The target, a lipid/polyisoprenoid-binding YceI-like domain-containing protein, poses a problem of mixed chemistry. Greasy side chains lie among acids and bases on its helices and loops, so a binder must cover nonpolar surface without stranding charges away from water.

Target sequence: MKKTLLLFLLLLSNTINAQEKMTTTNGVIIFEASIPFFEAVAAKNETLTCVLKTKKGTISFVTSIKTFRFKRALMEEHFNENYLESDRYPKAAFKGLIEKFDLKDIDPTPKDYYIKGKMTIHGKSRNIRIVAQIKKAIKGIELTSNFTLNTDDFNIEIPFIVRSKISKKVAVSVYSNLQ

Starting minibinder, 64 residues: GNLTKEERRAIFRRIFRYLLREFLRTGRASKALWYLYLYLAVRDPELFGEMDAEADRAINAARQ

Computed backbone of the complex, before any changes:
């Protein structure tokens, strides 16, 4: 009798611990850069891994550079080989803290949160602070964020012959459903 | 005397196709190929459109 209750309590404890971490492996990143006389240069990545530790509000994002897809095949190959050097620097990552995060405050109405952390791309790291919208979804929570990055901050050089025509600022959109 | 527009385009097509074939053979996209691609986009958008479409077809065919 006492041993049966102990096993039940241990099983309950394991279930509670599993709910303290919310994750996805199919989050989405879209980035867009302006280049005159091209269609908008946009790439999409659908393999974003996101991990949120709900008690501390710590959050991490990681994806592979080689899973970014471009509309133009030649641009995708050059992105990997000459701009991001994806064989040498295979991942983009961000690790941060959601300021004032409390899971019990999350409901179907989206709320803005500041997330302060370190972005690592192309072997360079920068401290940044971004805004994300977090809401309760049918399953789990939904996180979206839109921000800009500067290619100079990550040693991603724009070729000299087009430097005056290509923006160094890249628009980034992130979507994750965390469960 | 000087090269006509068509003669310059023929030279650029030949160089572009050579660099594209070398990329397909080695799997490594050279900076020379990328710089010519960007140069054509700025200086000769019509030839650029032709070469970009050719590159896209060749790369996608090689991926099958």
């Amino acid at each position: 009798m006492k041993k049966t209750l102990l096993l039940f309590l241990l099983l309950l404890s394991n279930t509670i611990n599993a709910q303290e971490k919310m994750t996805t492996t199919n989050g989405v990143i879209i980035f867009e850069a302006s280049i005159p006389f091209f269609e908008a240069v946009a790439a999409k990545n659908e393999t974003l891994t996101c991990v949120l530790k709900t008690k501390k509000g710590t959050i991490s994002f990681v994806t592979s550079i080689k899973t970014f897809r471009f509309k133009r095949a030649l641009m995708e190959e050059h992105f990997n080989e000459n701009y991001l050097e994806s064989d040498r620097y295979p991942k983009a990552a961000f690790k941060g803290l959601i300021e004032k995060f409390d899971l019990k405050d999350i409901d179907p109405t989206p709320k803005d949160y500041y997330i302060k952390g370190k972005m690592t791309i192309h072997g360079k790291s920068r401290n940044i602070r971004i805004v994300a919208q977090i809401k309760k979804a049918i399953k789990g929570i939904e996180l979206t964020s839109n921000f800009t990055l500067n290619t100079d901050d990550f040693n991603i050089e724009i070729p000299f012959i087009v430097r005056s025509k290509i923006s160094k600022k890249v628009a980034v959109s992130v979507y994750s459903n965390l469960q | 005397g000087n090269l006509t527009k068509e003669e310059r385009r023929a030279i650029f097509r030949r160089i572009f196709r050579y660099l594209l074939r070398e990329f397909l053979r080695t799997g490594r996209a050279s900076k020379a190929l990328w710089y010519l691609y960007l140069y054509l986009a700025v200086r000769d958008p019509e030839l650029f459109g032709e070469m970009d479409a050719e590159a896209d077809r060749a790369i996608n065919a090689a991926r099958q």

Every structure and binding verdict here is computed, not measured. Each design makes swaps in the binder's parent sequence, meaning the best so far, and is compared with it.

## Design 1

Problem: Suppose someone swaps in Arg28→Gly. Would that be an upgrade for binding?

Solution: No, the prediction is more of a wash. The binder's loop loses its salt bridge to target Glu81, and neighboring Ala29 loses several contacts. These seem dispensable here, though a new contact between binder Leu38 and target Ile161 may compensate.

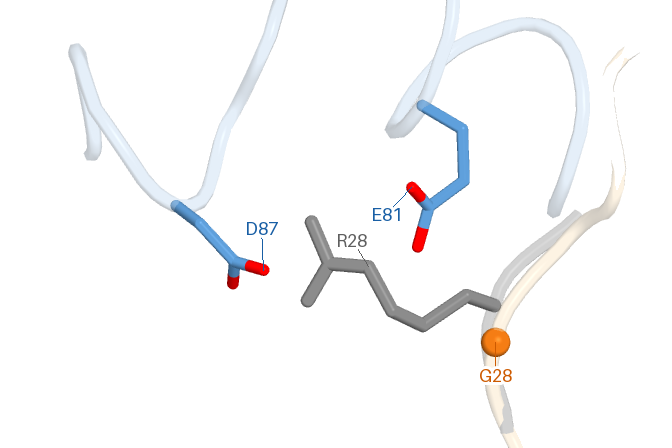
Arg28→Gly, with the old side chain gray, the new residue orange, and target Glu81 and Asp87 blue. Each close-up shows one of several predicted models, with close polar atoms joined by dashes; the description keeps to bonds found in a majority of the models.

## Design 2

Problem: Does the Phe48→Arg variant still hold onto the target as well as before?

Solution: No, it is predicted to hold on less well. This helix 3 position trades packing against target Phe38 for a salt bridge with target Glu39. The ring contact is probably worth more than the charge pair.

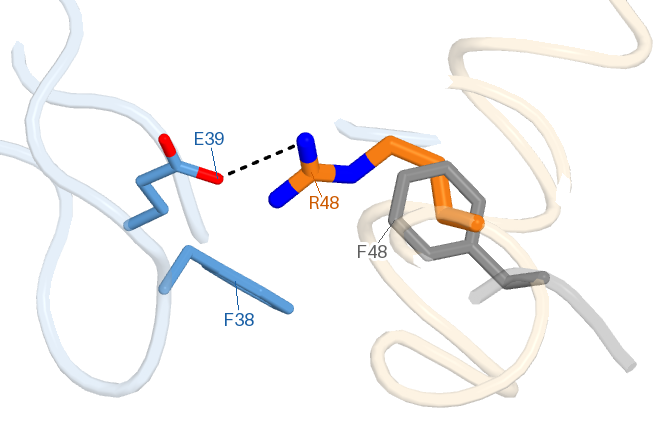
Phe48→Arg with target Phe38 and Glu39.

## Design 3

Problem: Indicate whether Phe23→Glu with Arg63→Lys raises, lowers, or preserves binding.

Solution: The pair sharply lowers predicted binding, leaving no reliable pose. In the parent, Phe23 on helix 1 rests against target Glu77, while Arg63 on helix 3 pairs with target Glu76 and Glu77. These acids could repel a new glutamate, but neither swap is tested alone.

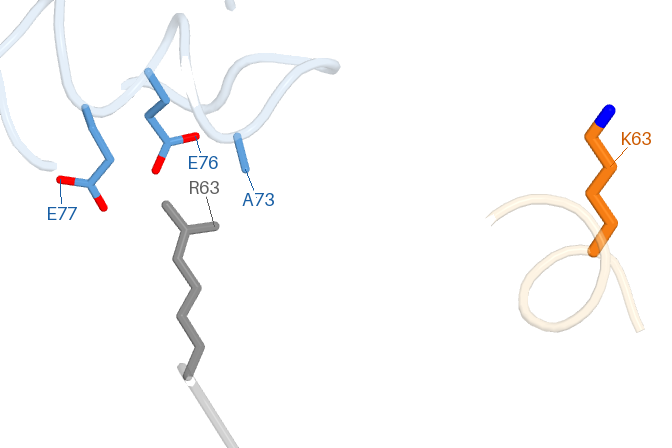
Arg63→Lys laid onto the parent's pose, with target Ala73, Glu76 and Glu77.

## Design 4

Problem: Suppose someone swaps in Arg28→Lys and Leu38→Ala. Would that be an upgrade?

Solution: Yes, a large predicted upgrade, and this becomes the parent sequence. Lys28 keeps the salt bridge to target Glu81. On helix 2, leucine's packing against target Pro159 and Val162 gives way to alanine's glancing contact with Ile161 and Val162. The pose shifts, and binder Tyr37 gains a hydrogen bond to the backbone of target Met75. The smaller side chain may let the helix settle better, although the swaps cannot be credited separately.

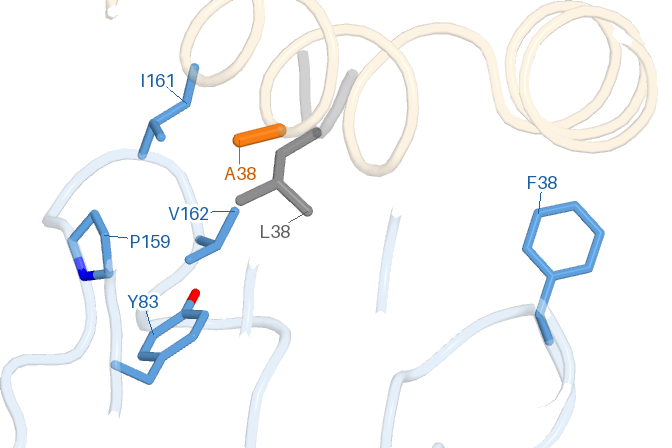
Leu38→Ala with target Pro159, Ile161 and Val162.

## Design 5

Problem: Does the variant with Trp34→Gln and Tyr35→Pro hold on as well as before?

Solution: No, its modelled hold is far weaker, and its placement is uncertain. The parent's Trp34 lies against target Leu74, Glu77, His78 and Asn82, while binder Tyr35 has no steady partner. Losing the broad ring could be costly, as could putting proline, which lacks a backbone NH, into helix 2.

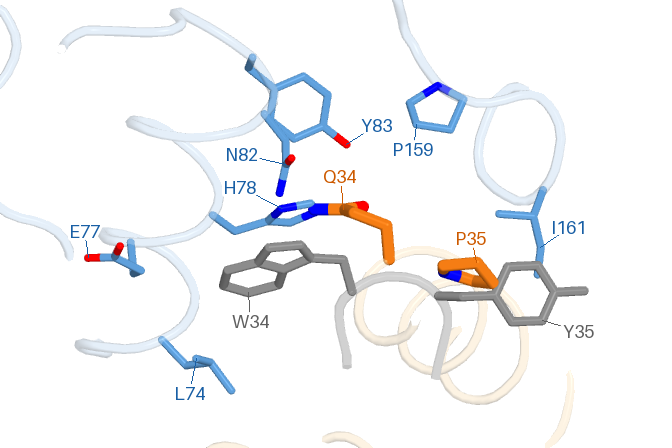
Trp34→Gln and Tyr35→Pro laid onto the parent's pose, with target Leu74, Glu77, His78 and Asn82.

## Design 6

Problem: Indicate whether Arg43→Phe with Asn60→Arg raises, lowers, or preserves binding.

Solution: The pair raises predicted binding, and both swaps carry forward. Position 43 on helix 2, previously without a steady contact, now packs against target Val162 and Lys165. Position 60 on helix 3 goes from grazing target Ala73 to hydrogen bonding with the backbone of target Lys71. Either the ring's nonpolar surface or arginine's reach could help.

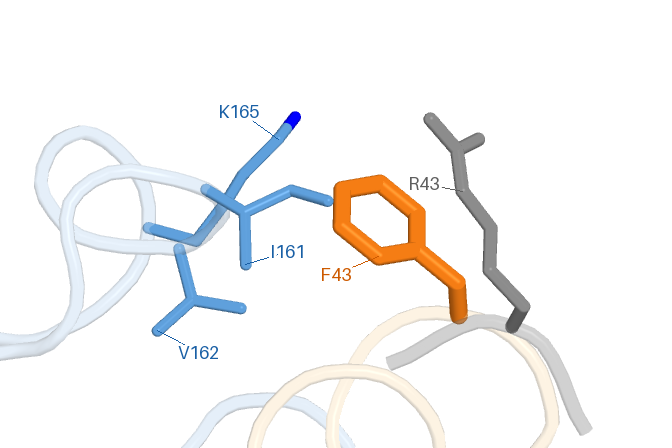
Arg43→Phe with target Ile161, Val162 and Lys165.

## Design 7

Problem: Suppose someone swaps in Trp34→Phe and Phe48→Tyr. Would that be an upgrade?

Solution: No, it is computed to be about even. Phe34 retains packing with target His78, Asn82, Tyr83 and Pro159, but loses tryptophan's contact with Glu157 and hydrogen bond to Tyr83. Tyr48 leaves target Phe38 and only brushes Met75. The contacts do not explain why these losses cost so little.

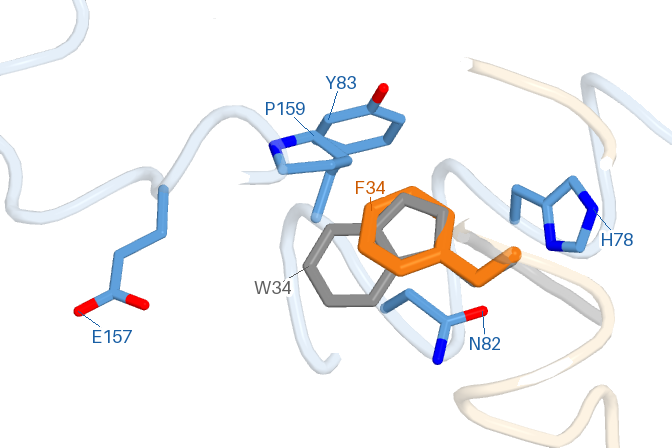
Trp34→Phe with target His78, Asn82, Tyr83, Glu157 and Pro159.

## Design 8

Problem: Does the variant with Leu33→Ile and Tyr35→Asn hold on as well as before?

Solution: No, it is predicted to hold on far less well. In the parent, Leu33 covers target Leu74 and His78, and binder Tyr35 now meets target Pro159 and hydrogen bonds to Glu157. The replacements merely skim Leu74 and Pro159, respectively. Altered branching and shorter reach plausibly loosen the fit of helix 2.

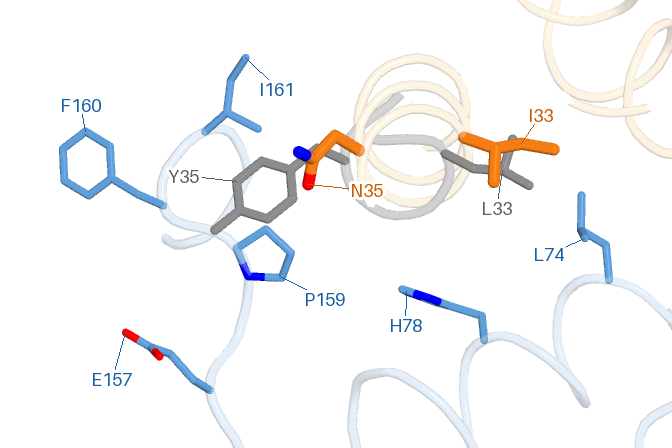
Leu33→Ile and Tyr35→Asn with target Leu74, His78, Glu157 and Pro159.

## Design 9

Problem: Indicate whether Trp34→Leu with Asp52→Thr raises, lowers, or preserves binding.

Solution: The pair lowers predicted binding. Leu34 keeps most of tryptophan's partners but not its hydrogen bond. Thr52, on helix 3, still touches target Arg72 but cannot form aspartate's salt bridge. The missing charge may matter, though other contacts also vanish, including binder Phe48's with target Phe38.

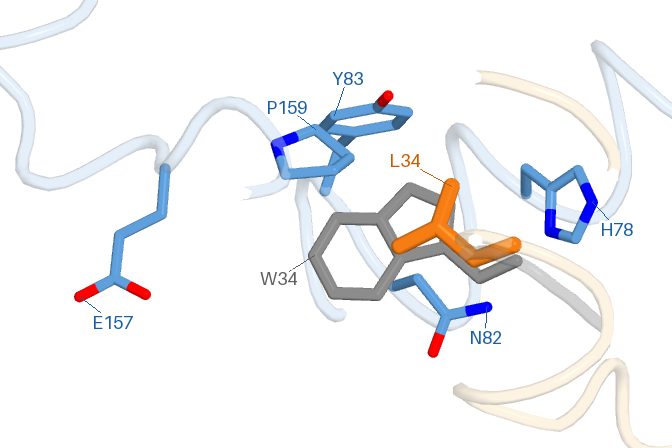
Trp34→Leu with target His78, Asn82, Tyr83 and Pro159.

## Design 10

Problem: Suppose someone swaps in Lys28→Glu and Asp52→Ile. Would that be an upgrade?

Solution: No, a steep predicted downgrade, with no trustworthy pose. Glu28 would put an acid near target Glu81, which the parent's lysine only grazes, and Ile52 removes a charge partner for target Arg72. Both could contribute.

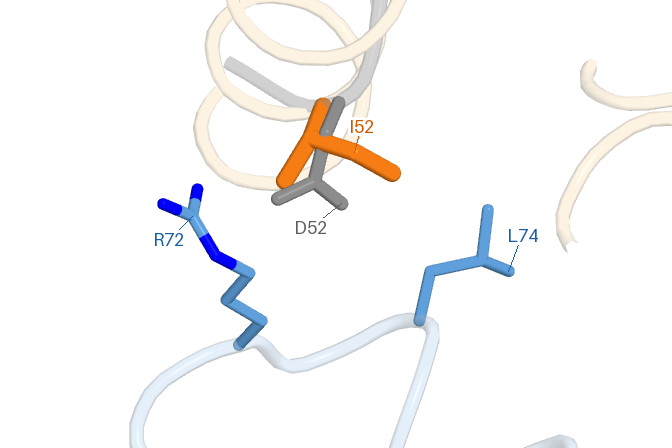
Asp52→Ile laid onto the parent's pose, with target Arg72 and Leu74.

## Design 11

Problem: Does the variant with Phe48→Trp and Asp52→Thr hold on as well as before?

Solution: No, its computed hold is much weaker. Trp48 loses target Phe38 and scarcely reaches Arg72, suggesting that the larger ring fits poorly. Thr52 again gives up the salt bridge to that arginine, and a new one from binder Asp56 apparently cannot make up for the losses.

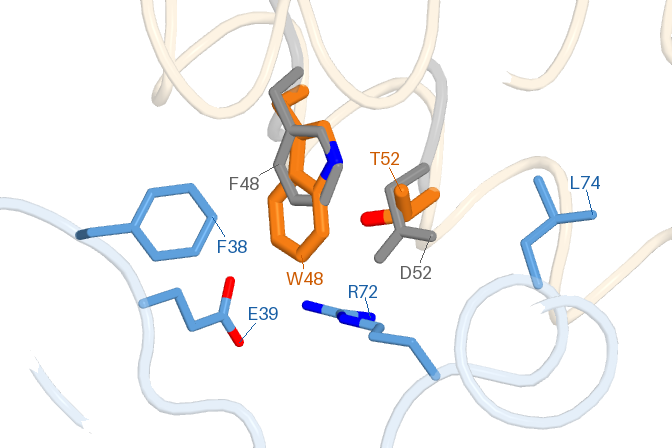
Phe48→Trp and Asp52→Thr with target Phe38 and Arg72.

## Design 12

Problem: Indicate whether Ala29→Leu with Trp34→Tyr raises, lowers, or preserves binding.

Solution: The pair preserves predicted binding, so the parent sequence stays. In the loop, Leu29 trades a backbone hydrogen bond to target Asn82 for added packing against Glu77 and His78. Tyr34 keeps most ring contacts and hydrogen bonds to the backbone of target Glu157 instead of to Tyr83. The exchanges appear to balance.

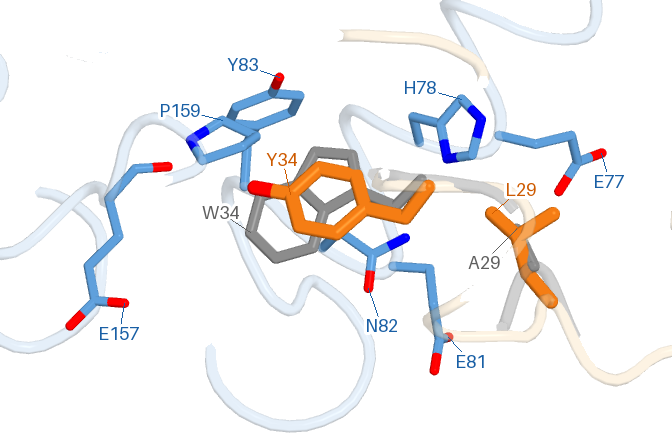
Ala29→Leu and Trp34→Tyr with target His78, Asn82, Tyr83 and Glu157.

## Design 13

Problem: Suppose someone swaps in Ser30→Asn and Phe48→Glu. Would that be an upgrade?

Solution: No, a large predicted downgrade. Loop position 30 makes only faint contact either way. Glu48 still meets target Phe38 and gains a salt bridge with Arg72, but binder Tyr37 loses its hydrogen bond to target Met75. Shielding an acid from water where a ring normally sits may cost more than the bridge returns.

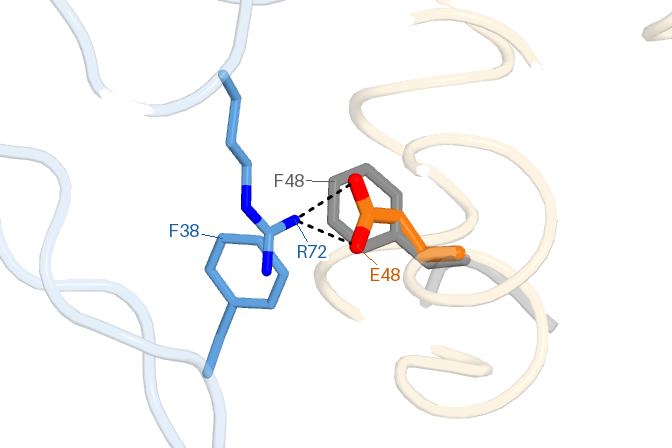
Phe48→Glu with target Phe38 and Arg72.

## Design 14

Problem: Does the Gly49→Glu variant hold on as well as before?

Solution: Yes, it is predicted to hold on even better, and it becomes the parent sequence. Glycine has no steady target contact, whereas glutamate forms a salt bridge with target Arg72, against which binder Phe48 now also packs. Adding an acid while keeping the ring seems to outweigh the nearby like charge of target Glu39. Replacing glycine may also steady helix 3.

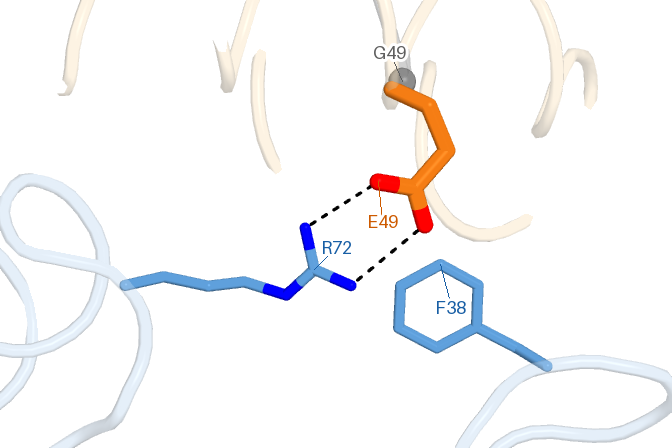
Gly49→Glu with target Phe38 and Arg72.

## Design 15

Problem: Indicate whether Phe23→Tyr with Ala29→Leu raises, lowers, or preserves binding.

Solution: The pair preserves modelled binding and is not carried forward. Tyr23 keeps the packing against target Glu77 and adds a hydrogen bond to it, while Leu29 again exchanges its bond to target Asn82 for broader packing. Gains and losses may cancel.

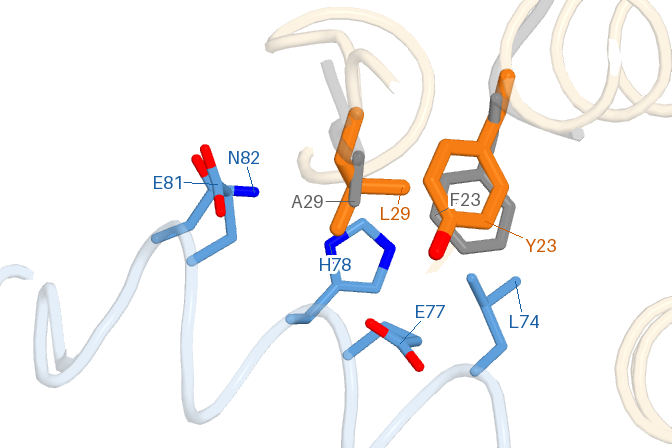
Phe23→Tyr and Ala29→Leu with target Glu77, His78, Glu81 and Asn82.

## Design 16

Problem: Suppose someone swaps in Tyr35→Phe and Phe48→Val. Would that be an upgrade?

Solution: No, a severe predicted downgrade, and no dependable pose emerges. Phe35 lacks the hydroxyl for bonding to target Glu157, and Val48 offers less surface to target Phe38 and Arg72. Either loss, or both, could be responsible.

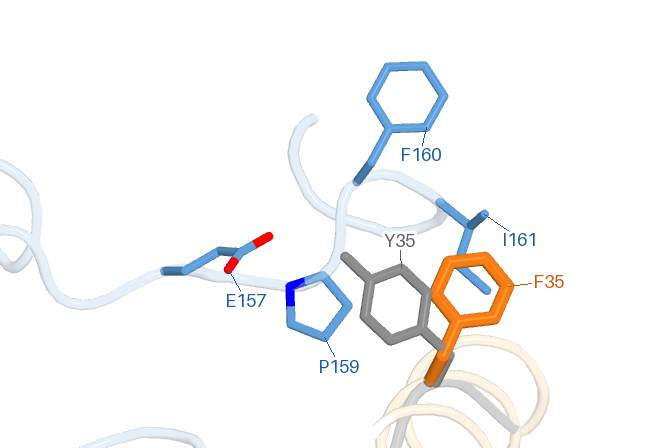
Tyr35→Phe laid onto the parent's pose, with target Glu157, Pro159 and Ile161.

## What the predictions favor

Design 14 is the overall best, with far better predicted binding than the start. It carries Arg28→Lys, Leu38→Ala, Arg43→Phe, Gly49→Glu and Asn60→Arg.

Final sequence: GNLTKEERRAIFRRIFRYLLREFLRTGKASKALWYLYAYLAVFDPELFEEMDAEADRAIRAARQ

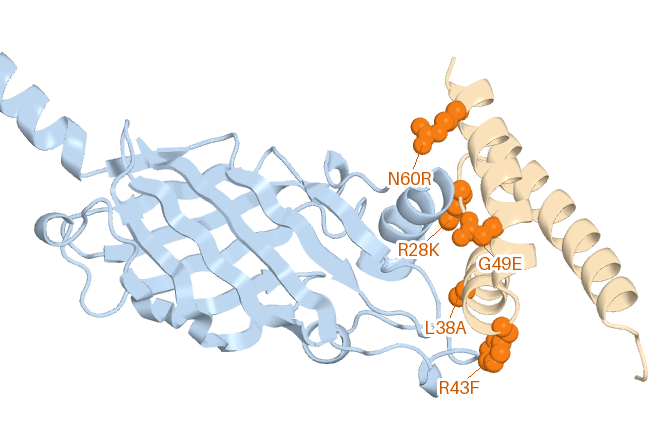
The final complex, with the target pale blue, the binder pale orange, and side chains that differ from the start as orange spheres.

On binder helix 2, the predictions favor Leu33, an aromatic at 34 and Tyr37 against the target helix around His78. Binder Tyr35, a small residue at 38 and nonpolar side chains at 42 and 43 suit the target stretch from Glu157 to Lys165. On helix 3, they favor Phe48 against target Phe38, acids at 49 and 52 around target Arg72, and arginines at 60 and 63 for the target's Lys71 backbone and Glu77. An aromatic at binder position 23 also suits that glutamate, while loop positions 28 and 29 allow some variety.

The predictions argue against a charge at binder position 48. With less certainty, because the swaps come in pairs, they also disfavor valine or tryptophan there, acids at 23 or 28, proline in helix 2, and giving up Leu33, Tyr35 or Asp52.